Sequence edits in a minibinder designed against a Vibrio molecular chaperone

Target, a molecular chaperone from Vibrio (possibly a single domain): MMTQPSQFTQHDQSIGQQDNGNMHHQEHNGLANQEQGALLSDAQLLEQFREIQKIEAASSNKLIELQTRLSESEKRMKQLTQIAKEKYGVQSLKELKELLANNQAHNQQVIPQAYQKAINIRDNIRSIEQKIGQ

Starting binder: MPTREETEEEREIREYEEVLKRLPKRRKVPIEEVEKDLDEAAEDVAKIYSSSGSGKLTEEERELLRDAKERLEEFGEKMAKLMEFLE

Structure prediction before any mutation:
Amino acid sequence: MMTQPSQFTQHDQSIGQQDNGNMHHQEHNGLANQEQGALLSDAQLLEQFREIQKIEAASSNKLIELQTRLSESEKRMKQLTQIAKEKYGVQSLKELKELLANNQAHNQQVIPQAYQKAINIRDNIRSIEQKIGQ
Amino acid sequence: MPTREETEEEREIREYEEVLKRLPKRRKVPIEEVEKDLDEAAEDVAKIYSSSGSGKLTEEERELLRDAKERLEEFGEKMAKLMEFLE
Repeated sequence: MMTQPSQFTQHDQSIGQQDNGNMHHQEHNGLANQEQGALLSDAQLLEQFREIQKIEAASSNKLIELQTRLSESEKRMKQLTQIAKEKYGVQSLKELKELLANNQAHNQQVIPQAYQKAINIRDNIRSIEQKIGQ
Repeated sequence: MPTREETEEEREIREYEEVLKRLPKRRKVPIEEVEKDLDEAAEDVAKIYSSSGSGKLTEEERELLRDAKERLEEFGEKMAKLMEFLE
């Protein structure tokens, strides 16, 4: 197998042309396990380096995505907070939720009270009409 | 393809937008303005009820009763319109 232990003999570390032993390339994963107890081959080291580069690229892309989403979220939150301030005079989502809940609680309290009052008026009118024969 | 999870900030934005959609459709019902007519009708009916003894109403009392019925009907119509804004 190629590879000579000559880290000082060749400065050209491009191995993609001289390594005949790794032509099916993915199958060296099994052989790497057998050799990792002592040394990795140059082809195995290169494959690990390429894998590190893939991980770095994927991580960088994910970081950019997250930074973009955060920036977009901050901008949208400012817009929503401004709308809440202009339309409802509140400063936060918490206050806006409280306003919604308070409106609901108010309506659930006052509507049945008004309904009962109207029922009582109707019943009194009916009672008057019965007394006078109407 | 990895599934995109919602961040905490994105969840808060969604909740913010949800509340802002609902608030125009859940306003405080201005029941006090509508109840004033009911309160006046109730007072008039109570006067008639406490004073009626023989089964005859004066013309003034008959007009008050007619007005009370009219206010009650108007209250019902106003309430039906206000219920369109409740969810």

Every structure and binding outcome below was computed, and none was measured.

(1) The edits E5→Y/Y16→L/L38→Y/Y49→R lowered predicted affinity. In the binder's first helix, Y16 had lain against target M77, L80, A84, L93 and L96 and hydrogen-bonded to T81. Leucine reached only M77, L80 and L93, and probably underfilled this largely nonpolar site. New contacts from Y38 to target K117 and from R49 to target N124 did not offset the losses. The starting binder remained the parent sequence.

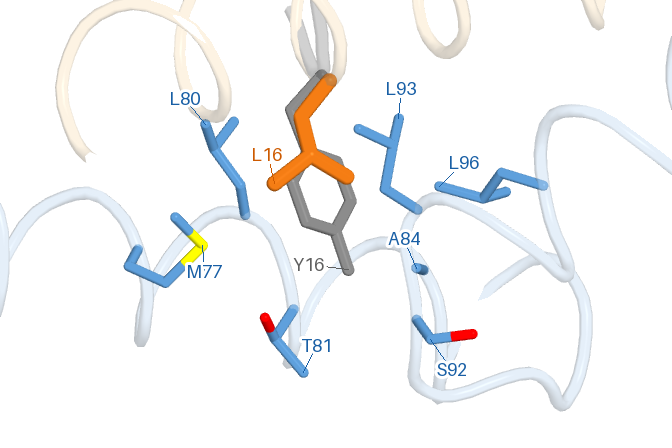
Y16→L beside target M77, L80, T81, A84, L93 and L96, with the old side chain gray, the new one orange and target residues blue. These views use one predicted model apiece and draw its polar contacts as dashes; the text follows the consensus of the predictions, so the two can differ.

(2) R22→Y/R27→G/S52→Y/F75→W was predicted to impair binding. F75, in the binder's third helix, had rested on target A114 and A118, whereas the bulkier tryptophan held no stable contact. Y22 also lost target L100, and either loss may have outweighed the new contact of Y52 with target I132. G27 kept the backbone hydrogen bond to target N107.

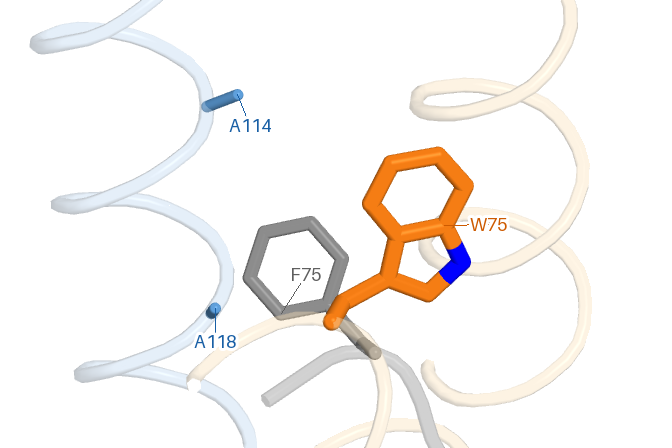
F75→W with target A114 and A118.

(3) With I13→V/Y16→F/G55→K, predicted affinity was essentially unchanged. F16 gave up the hydrogen bond to target T81 but kept all the nonpolar partners of tyrosine, suggesting that the ring mattered more than the hydroxyl. V13 retained target S73 and R76 but fell short of L80, and K55 stayed at the edge of the interface. The edits were not retained.

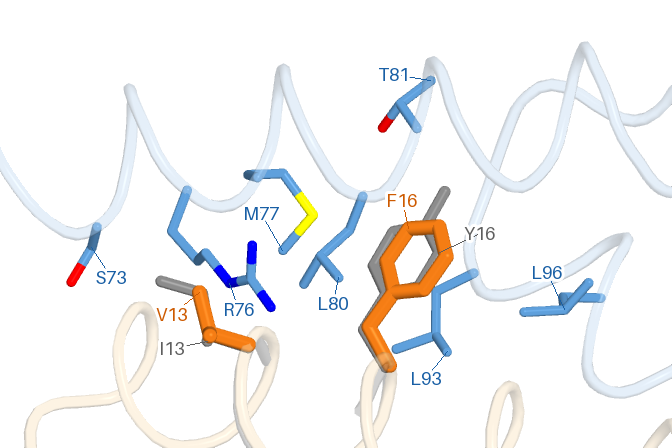
Y16→F and I13→V near target S73, R76, M77, L80, T81, L93 and L96.

(4) Y16→F/K28→R/V29→I made no appreciable difference to predicted binding. F16 again filled the tyrosine site. In the loop after the binder's first helix, R28 kept target H106 but lost N103, while I29 preserved the backbone hydrogen bonds to target H106 and N107. These conservative edits appeared to be tolerated, but the parent sequence stayed as it was.

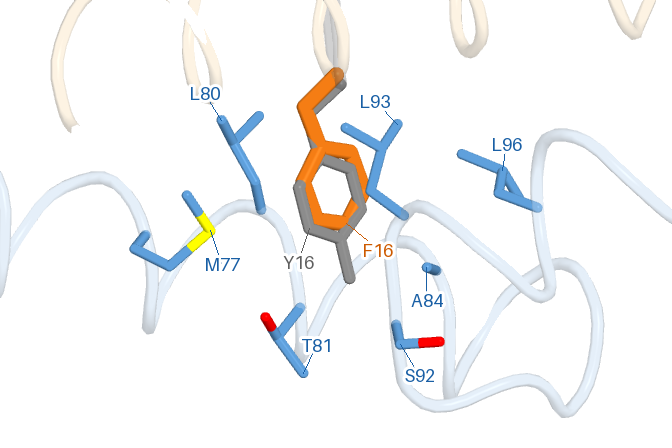
Y16→F among target M77, L80, T81, A84, S92, L93 and L96.

(5) Predicted affinity fell for R4→Y/E32→V/D39→E. R4 had touched target R69 despite their like charges, and tyrosine lost that contact. E39 maintained the salt bridge to target K117, and position 32 had been peripheral. Farther off, binder L72 and F75 both lost target A118, which may have contributed, although the local changes did not explain that shift.

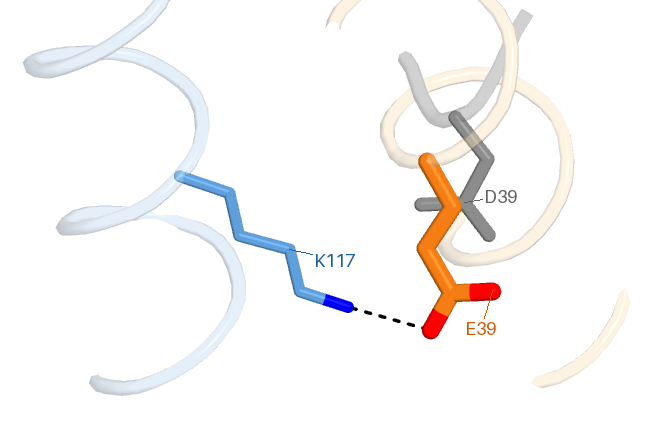
D39→E with target K117.

(6) The mutant E10→D/P24→Y/E35→M/G55→Y was predicted to bind less well. Methionine, in the binder's second helix, still lay against target A114 and K117 but could not replace the salt bridge from E35 to K117, a plausible cost. D10 preserved its own bridge to target R69, Y24 only grazed target Y88, and Y55 reached target Q134. Binder E5 and R26 also lost hydrogen bonds to target R69 and Q104, respectively.

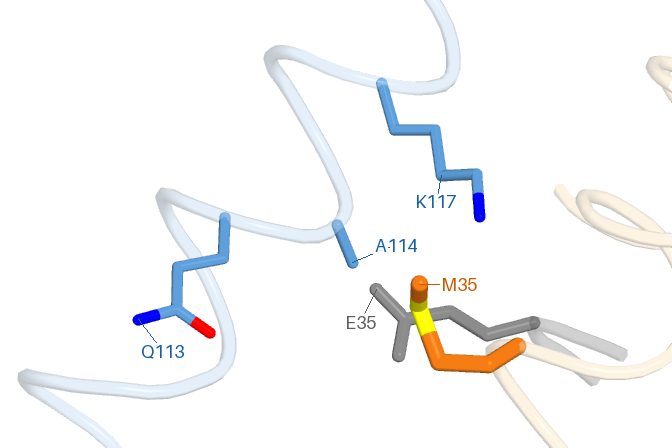
E35→M near target Q113, A114 and K117.

(7) K28→M/E35→P/K56→L/L57→K caused a large fall in predicted affinity. P35 lost target A114 and the K117 salt bridge, and proline may also have distorted the second helix. K57 no longer covered the nonpolar target I132, although L56 took up contacts with I128 and I132. M28 kept the lysine's partners, target N103 and H106, making it a less likely cause.

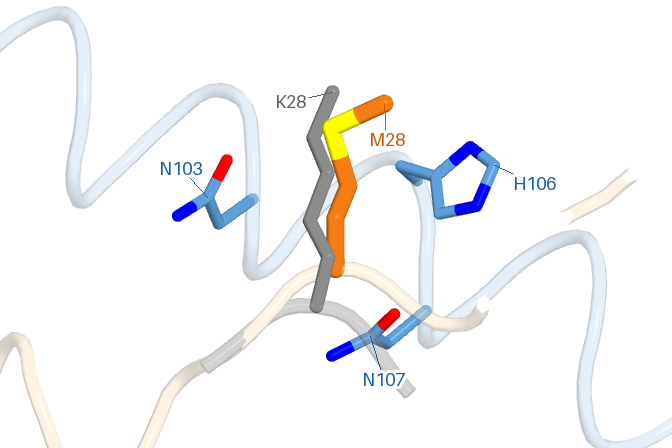
K28→M beside target N103, H106 and N107.

(8) R26→Q/V29→H/K56→W was predicted to impair binding. Binder R26 had lain on target L100 and hydrogen-bonded to N103 and Q104, and glutamine sustained none of this. H29 made a hydrogen bond to target N107 but lost the backbone bonds of valine, while W56 found no lasting partner. Loosening of the loop around positions 26 and 29 was a likely explanation.

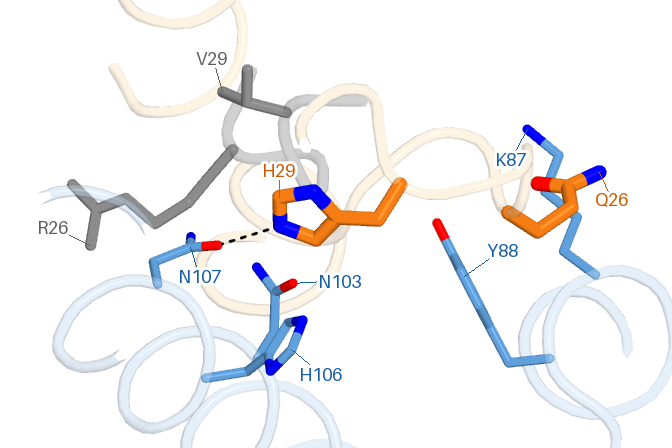
V29→H and R26→Q near target N103, H106 and N107, with the old binder superposed on the new pose.

(9) Predicted affinity declined with R4→D/I13→V/E35→I. Although opposite in charge to target R69, D4 did not engage it. I35 touched target K117 but could not form the salt bridge, and it lost A114. V13 again lacked target L80, but it had been tolerated in mutant 3, so suspicion fell on the other edits.

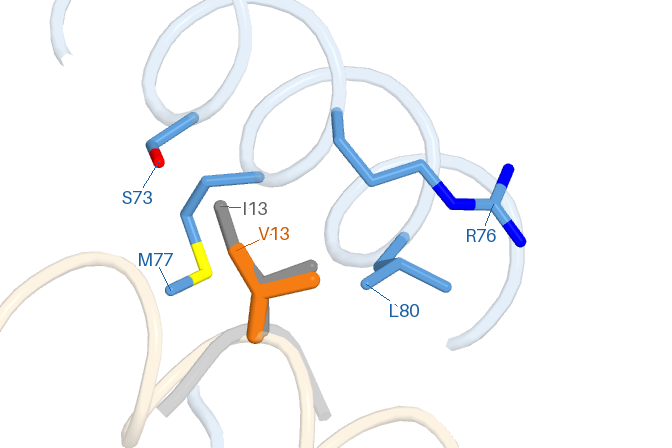
I13→V with target S73, R76, M77 and L80.

(10) For V19→Q/L23→W/R26→Q/F75→W, predicted binding weakened. Binder L23 had fitted among target Y88, L96, L99 and L100, whereas tryptophan only skimmed the area, probably being too large. Q19 exchanged target L100 for K97, and Q26 again lacked the hydrogen bonds of arginine. Here W75 did contact target A114, Y115 and A118, so its displacement in mutant 2 was not inevitable.

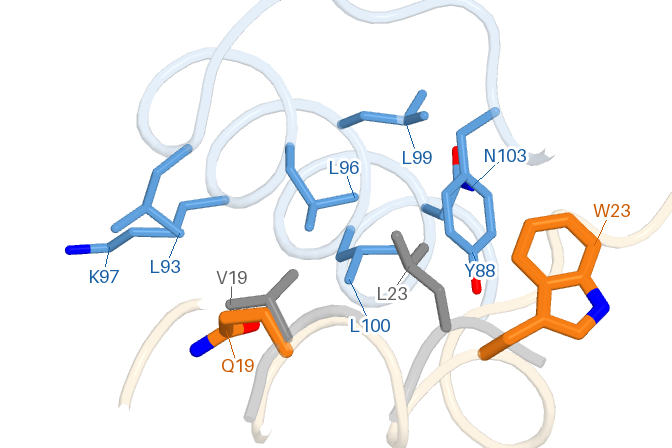
L23→W and V19→Q near target Y88, L96, K97, L99 and L100.

(11) E10→Q/L20→T/V45→T/L72→E sharply reduced predicted affinity. Short, polar T20 scarcely reached target I83, Y88 and L96, which leucine had covered. E72 likewise withdrew from target A118 and R122, despite the favorable charge of the latter. T45 shifted from target N124 toward I128, and Q10 lost the salt bridge to target R69. Placing polar groups at several nonpolar positions probably accounted for much of the fall.

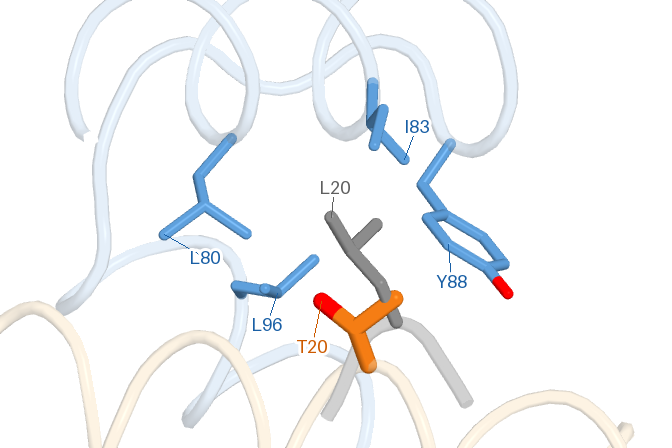
L20→T with target L80, I83, Y88 and L96.

(12) I13→V/E15→I/Y16→F/Y49→M was predicted to improve binding. I15 traded a salt bridge to target K97 for nonpolar contact with L93, and flexible M49 kept target I128 while adding N124. Binder E9, L20 and A41 also gained target L70, A84 and I121, respectively. Because V13 and F16 had brought no gain in mutant 3, I15 and M49 were the likelier contributors, though neither was tested alone. This mutant became the parent sequence.

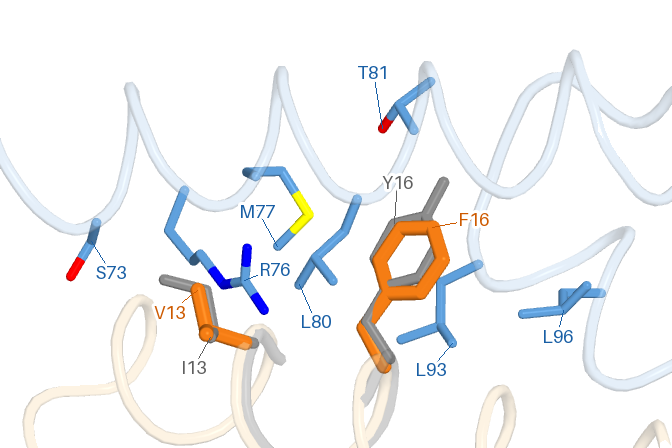
Y16→F and I13→V beside target S73, R76, M77, L80, T81, L93 and L96.

(13) Predicted affinity held roughly level with E10→Y/R22→E/A42→G/L57→Y. Y57 covered target I128 and I132 as leucine had, and E22 still touched target L100 despite the charge reversal. Y10 lost the salt bridge to target R69 and G42 drew back from target I121, suggesting that neither contact was essential. The edits were not carried forward.

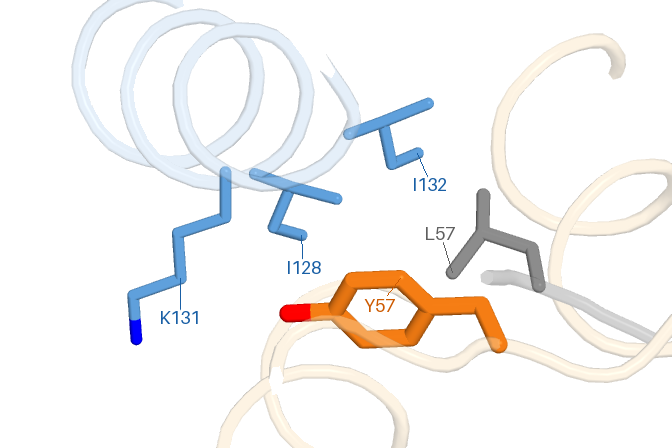
L57→Y near target I128, K131 and I132, with the old binder superposed on the new pose.

(14) R4→V/K28→A/E35→K/L38→F lowered predicted affinity. K35 put a positive charge beside target K117, presumably replacing attraction with repulsion. F38 retained target A118 and I121 but exchanged A114 for K117. The smaller V4 and A28 lost target R69 and N103, respectively, so the charge reversal was not the only possible cause.

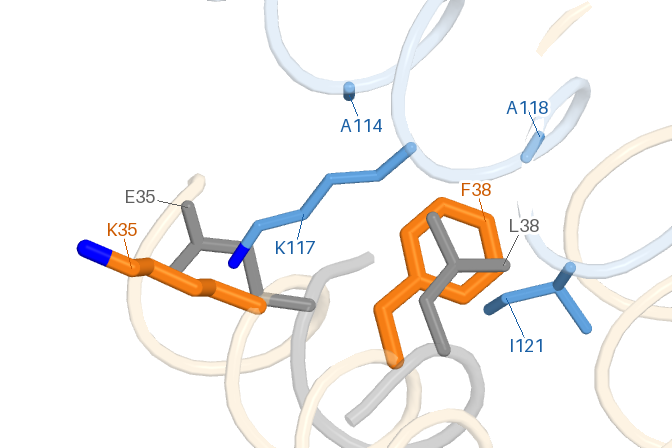
L38→F and E35→K with target A114, K117, A118 and I121.

(15) Predicted affinity rose with R26→N/K28→P/V29→I. N26 reproduced the contacts of arginine, including the hydrogen bonds to target N103 and Q104. P28 kept target N103 and H106 and may have stiffened the loop. I29 retained its backbone bonds and extended to target V110, while binder M83 gained target I111. As I29 had brought no gain in mutant 4, its value may have depended on its neighbors. This mutant became the new parent sequence.

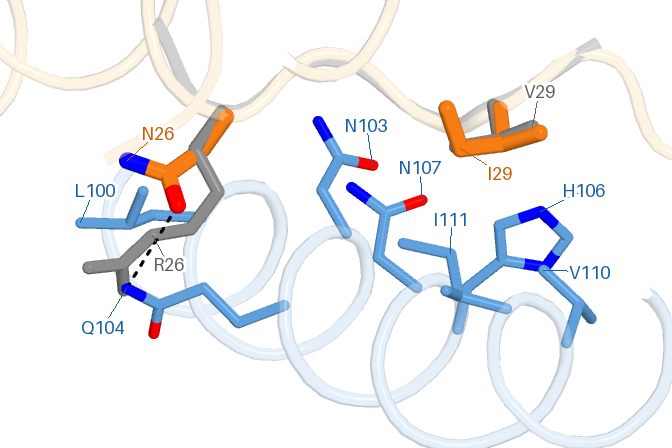
V29→I and R26→N along target L100, N103, Q104, H106, N107, V110 and I111.

(16) R27→D/A42→S/V45→G was predicted to impair binding severely. V45 had packed against target N124 and I125, and glycine lost both, probably leaving a gap and weakening the second helix. Binder L38 and M49 in that helix also lost target A114 and N124, respectively. By contrast, S42 still touched target I121, and D27 kept the backbone bond to target N107.

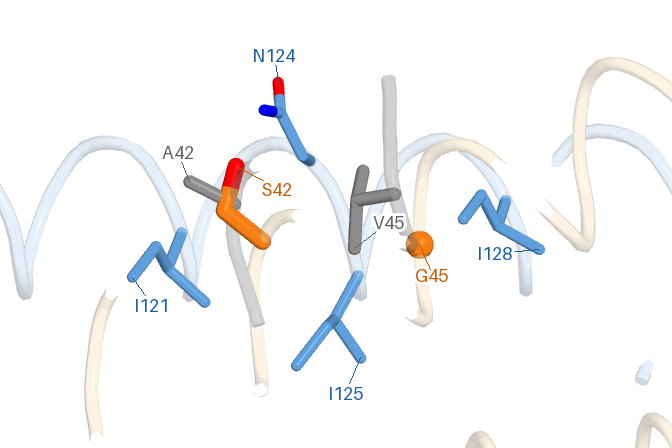
V45→G and A42→S near target I121, N124, I125 and I128.

(17) With N26→V/I31→L/M79→Y, predicted affinity dropped. V26 preserved the loop's packing and its backbone bond to target N103 but had no polar side chain to bond with Q104. In the third helix, Y79 lost target I111 and Y115, perhaps because a rigid ring fitted less readily than methionine. L31 simply kept target V110.

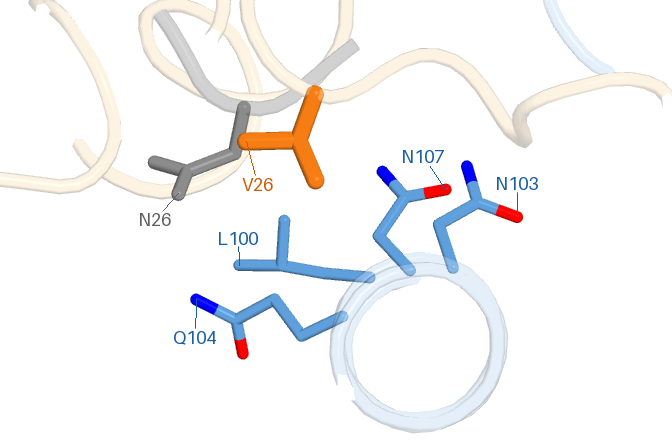
N26→V with target L100, N103, Q104 and N107.

(18) R4→P/R27→P/E87→A was predicted to weaken binding. P4 lost target R69, while position 87 had made little contact to begin with. P27 maintained the backbone bond to target N107, but neighboring N26 lost its hydrogen bond to target Q104 and P28 lost target H106. Consecutive prolines may have constrained the loop unfavorably.

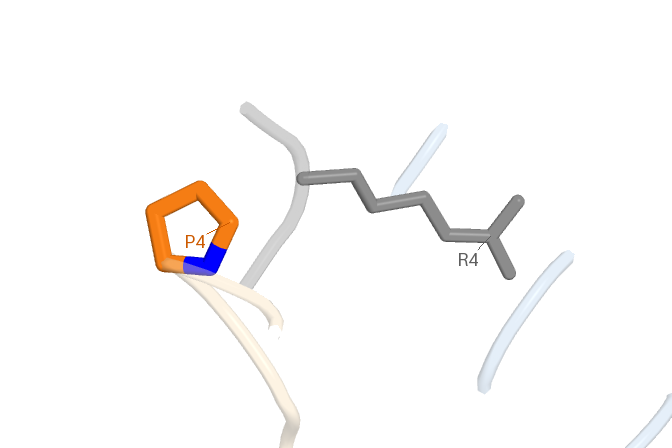
R4→P with the old binder superposed on the new pose and no target residue close enough to be drawn.

(19) Predicted affinity fell steeply for I29→S/M49→Y/G55→H. Serine kept the backbone bond to target N107 but lost the one to H106, along with the packing against N107, V110 and I111. A small polar residue probably could not anchor this end of the loop. The restored Y49 exchanged target N124 for S127, binder L38 lost target A114 and A118, and H55 remained peripheral.

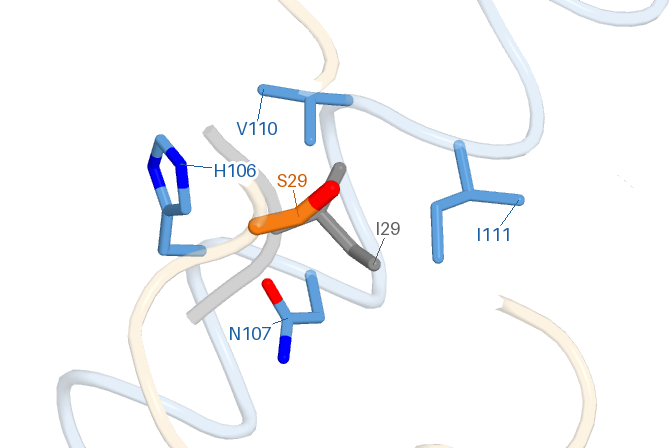
I29→S beside target H106, N107, V110 and I111.

Mutant 15 was the best design overall and was predicted to bind far better than the starting binder, with a confidently modelled interface. It carried I13→V/E15→I/Y16→F/R26→N/K28→P/V29→I/Y49→M.

Final binder: MPTREETEEEREVRIFEEVLKRLPKNRPIPIEEVEKDLDEAAEDVAKIMSSSGSGKLTEEERELLRDAKERLEEFGEKMAKLMEFLE

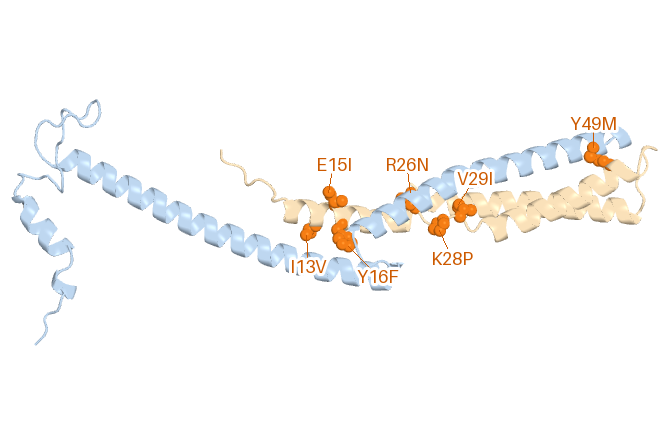
The whole final complex, with the target pale blue, the binder pale orange and side chains that differ from the start shown as orange spheres.

The predictions favored nonpolar coverage of two helical target surfaces, joined by a hydrogen-bonded binder loop. These preferences were inferred from edits made in groups. Against the target surface from M77 to L100, they favored an aromatic ring at binder position 16, leucines at 20 and 23, and aliphatic residues at 15 and 19. Against the target surface from I111 to I132, they favored binder L38, V45, M49, L72, F75 and M79, with leucine or tyrosine at 57. Acidic residues at binder positions 35 and 39 suited target K117, and every mutant that replaced E35 was predicted to bind less well.

In the loop, the predictions favored asparagine or arginine at binder position 26 for bonding to target Q104, and isoleucine or valine at 29 with backbone bonds to target H106 and N107. The best combination was N26/P28/I29. They disfavored small or polar replacements at binder positions 20, 29, 45 and 72, glutamine at 26, proline or lysine at 35, and larger aromatic residues at 23, 38, 75 and 79. Replacing binder R4 or R27 also always accompanied weaker predicted binding, although the contacts did not fully explain why.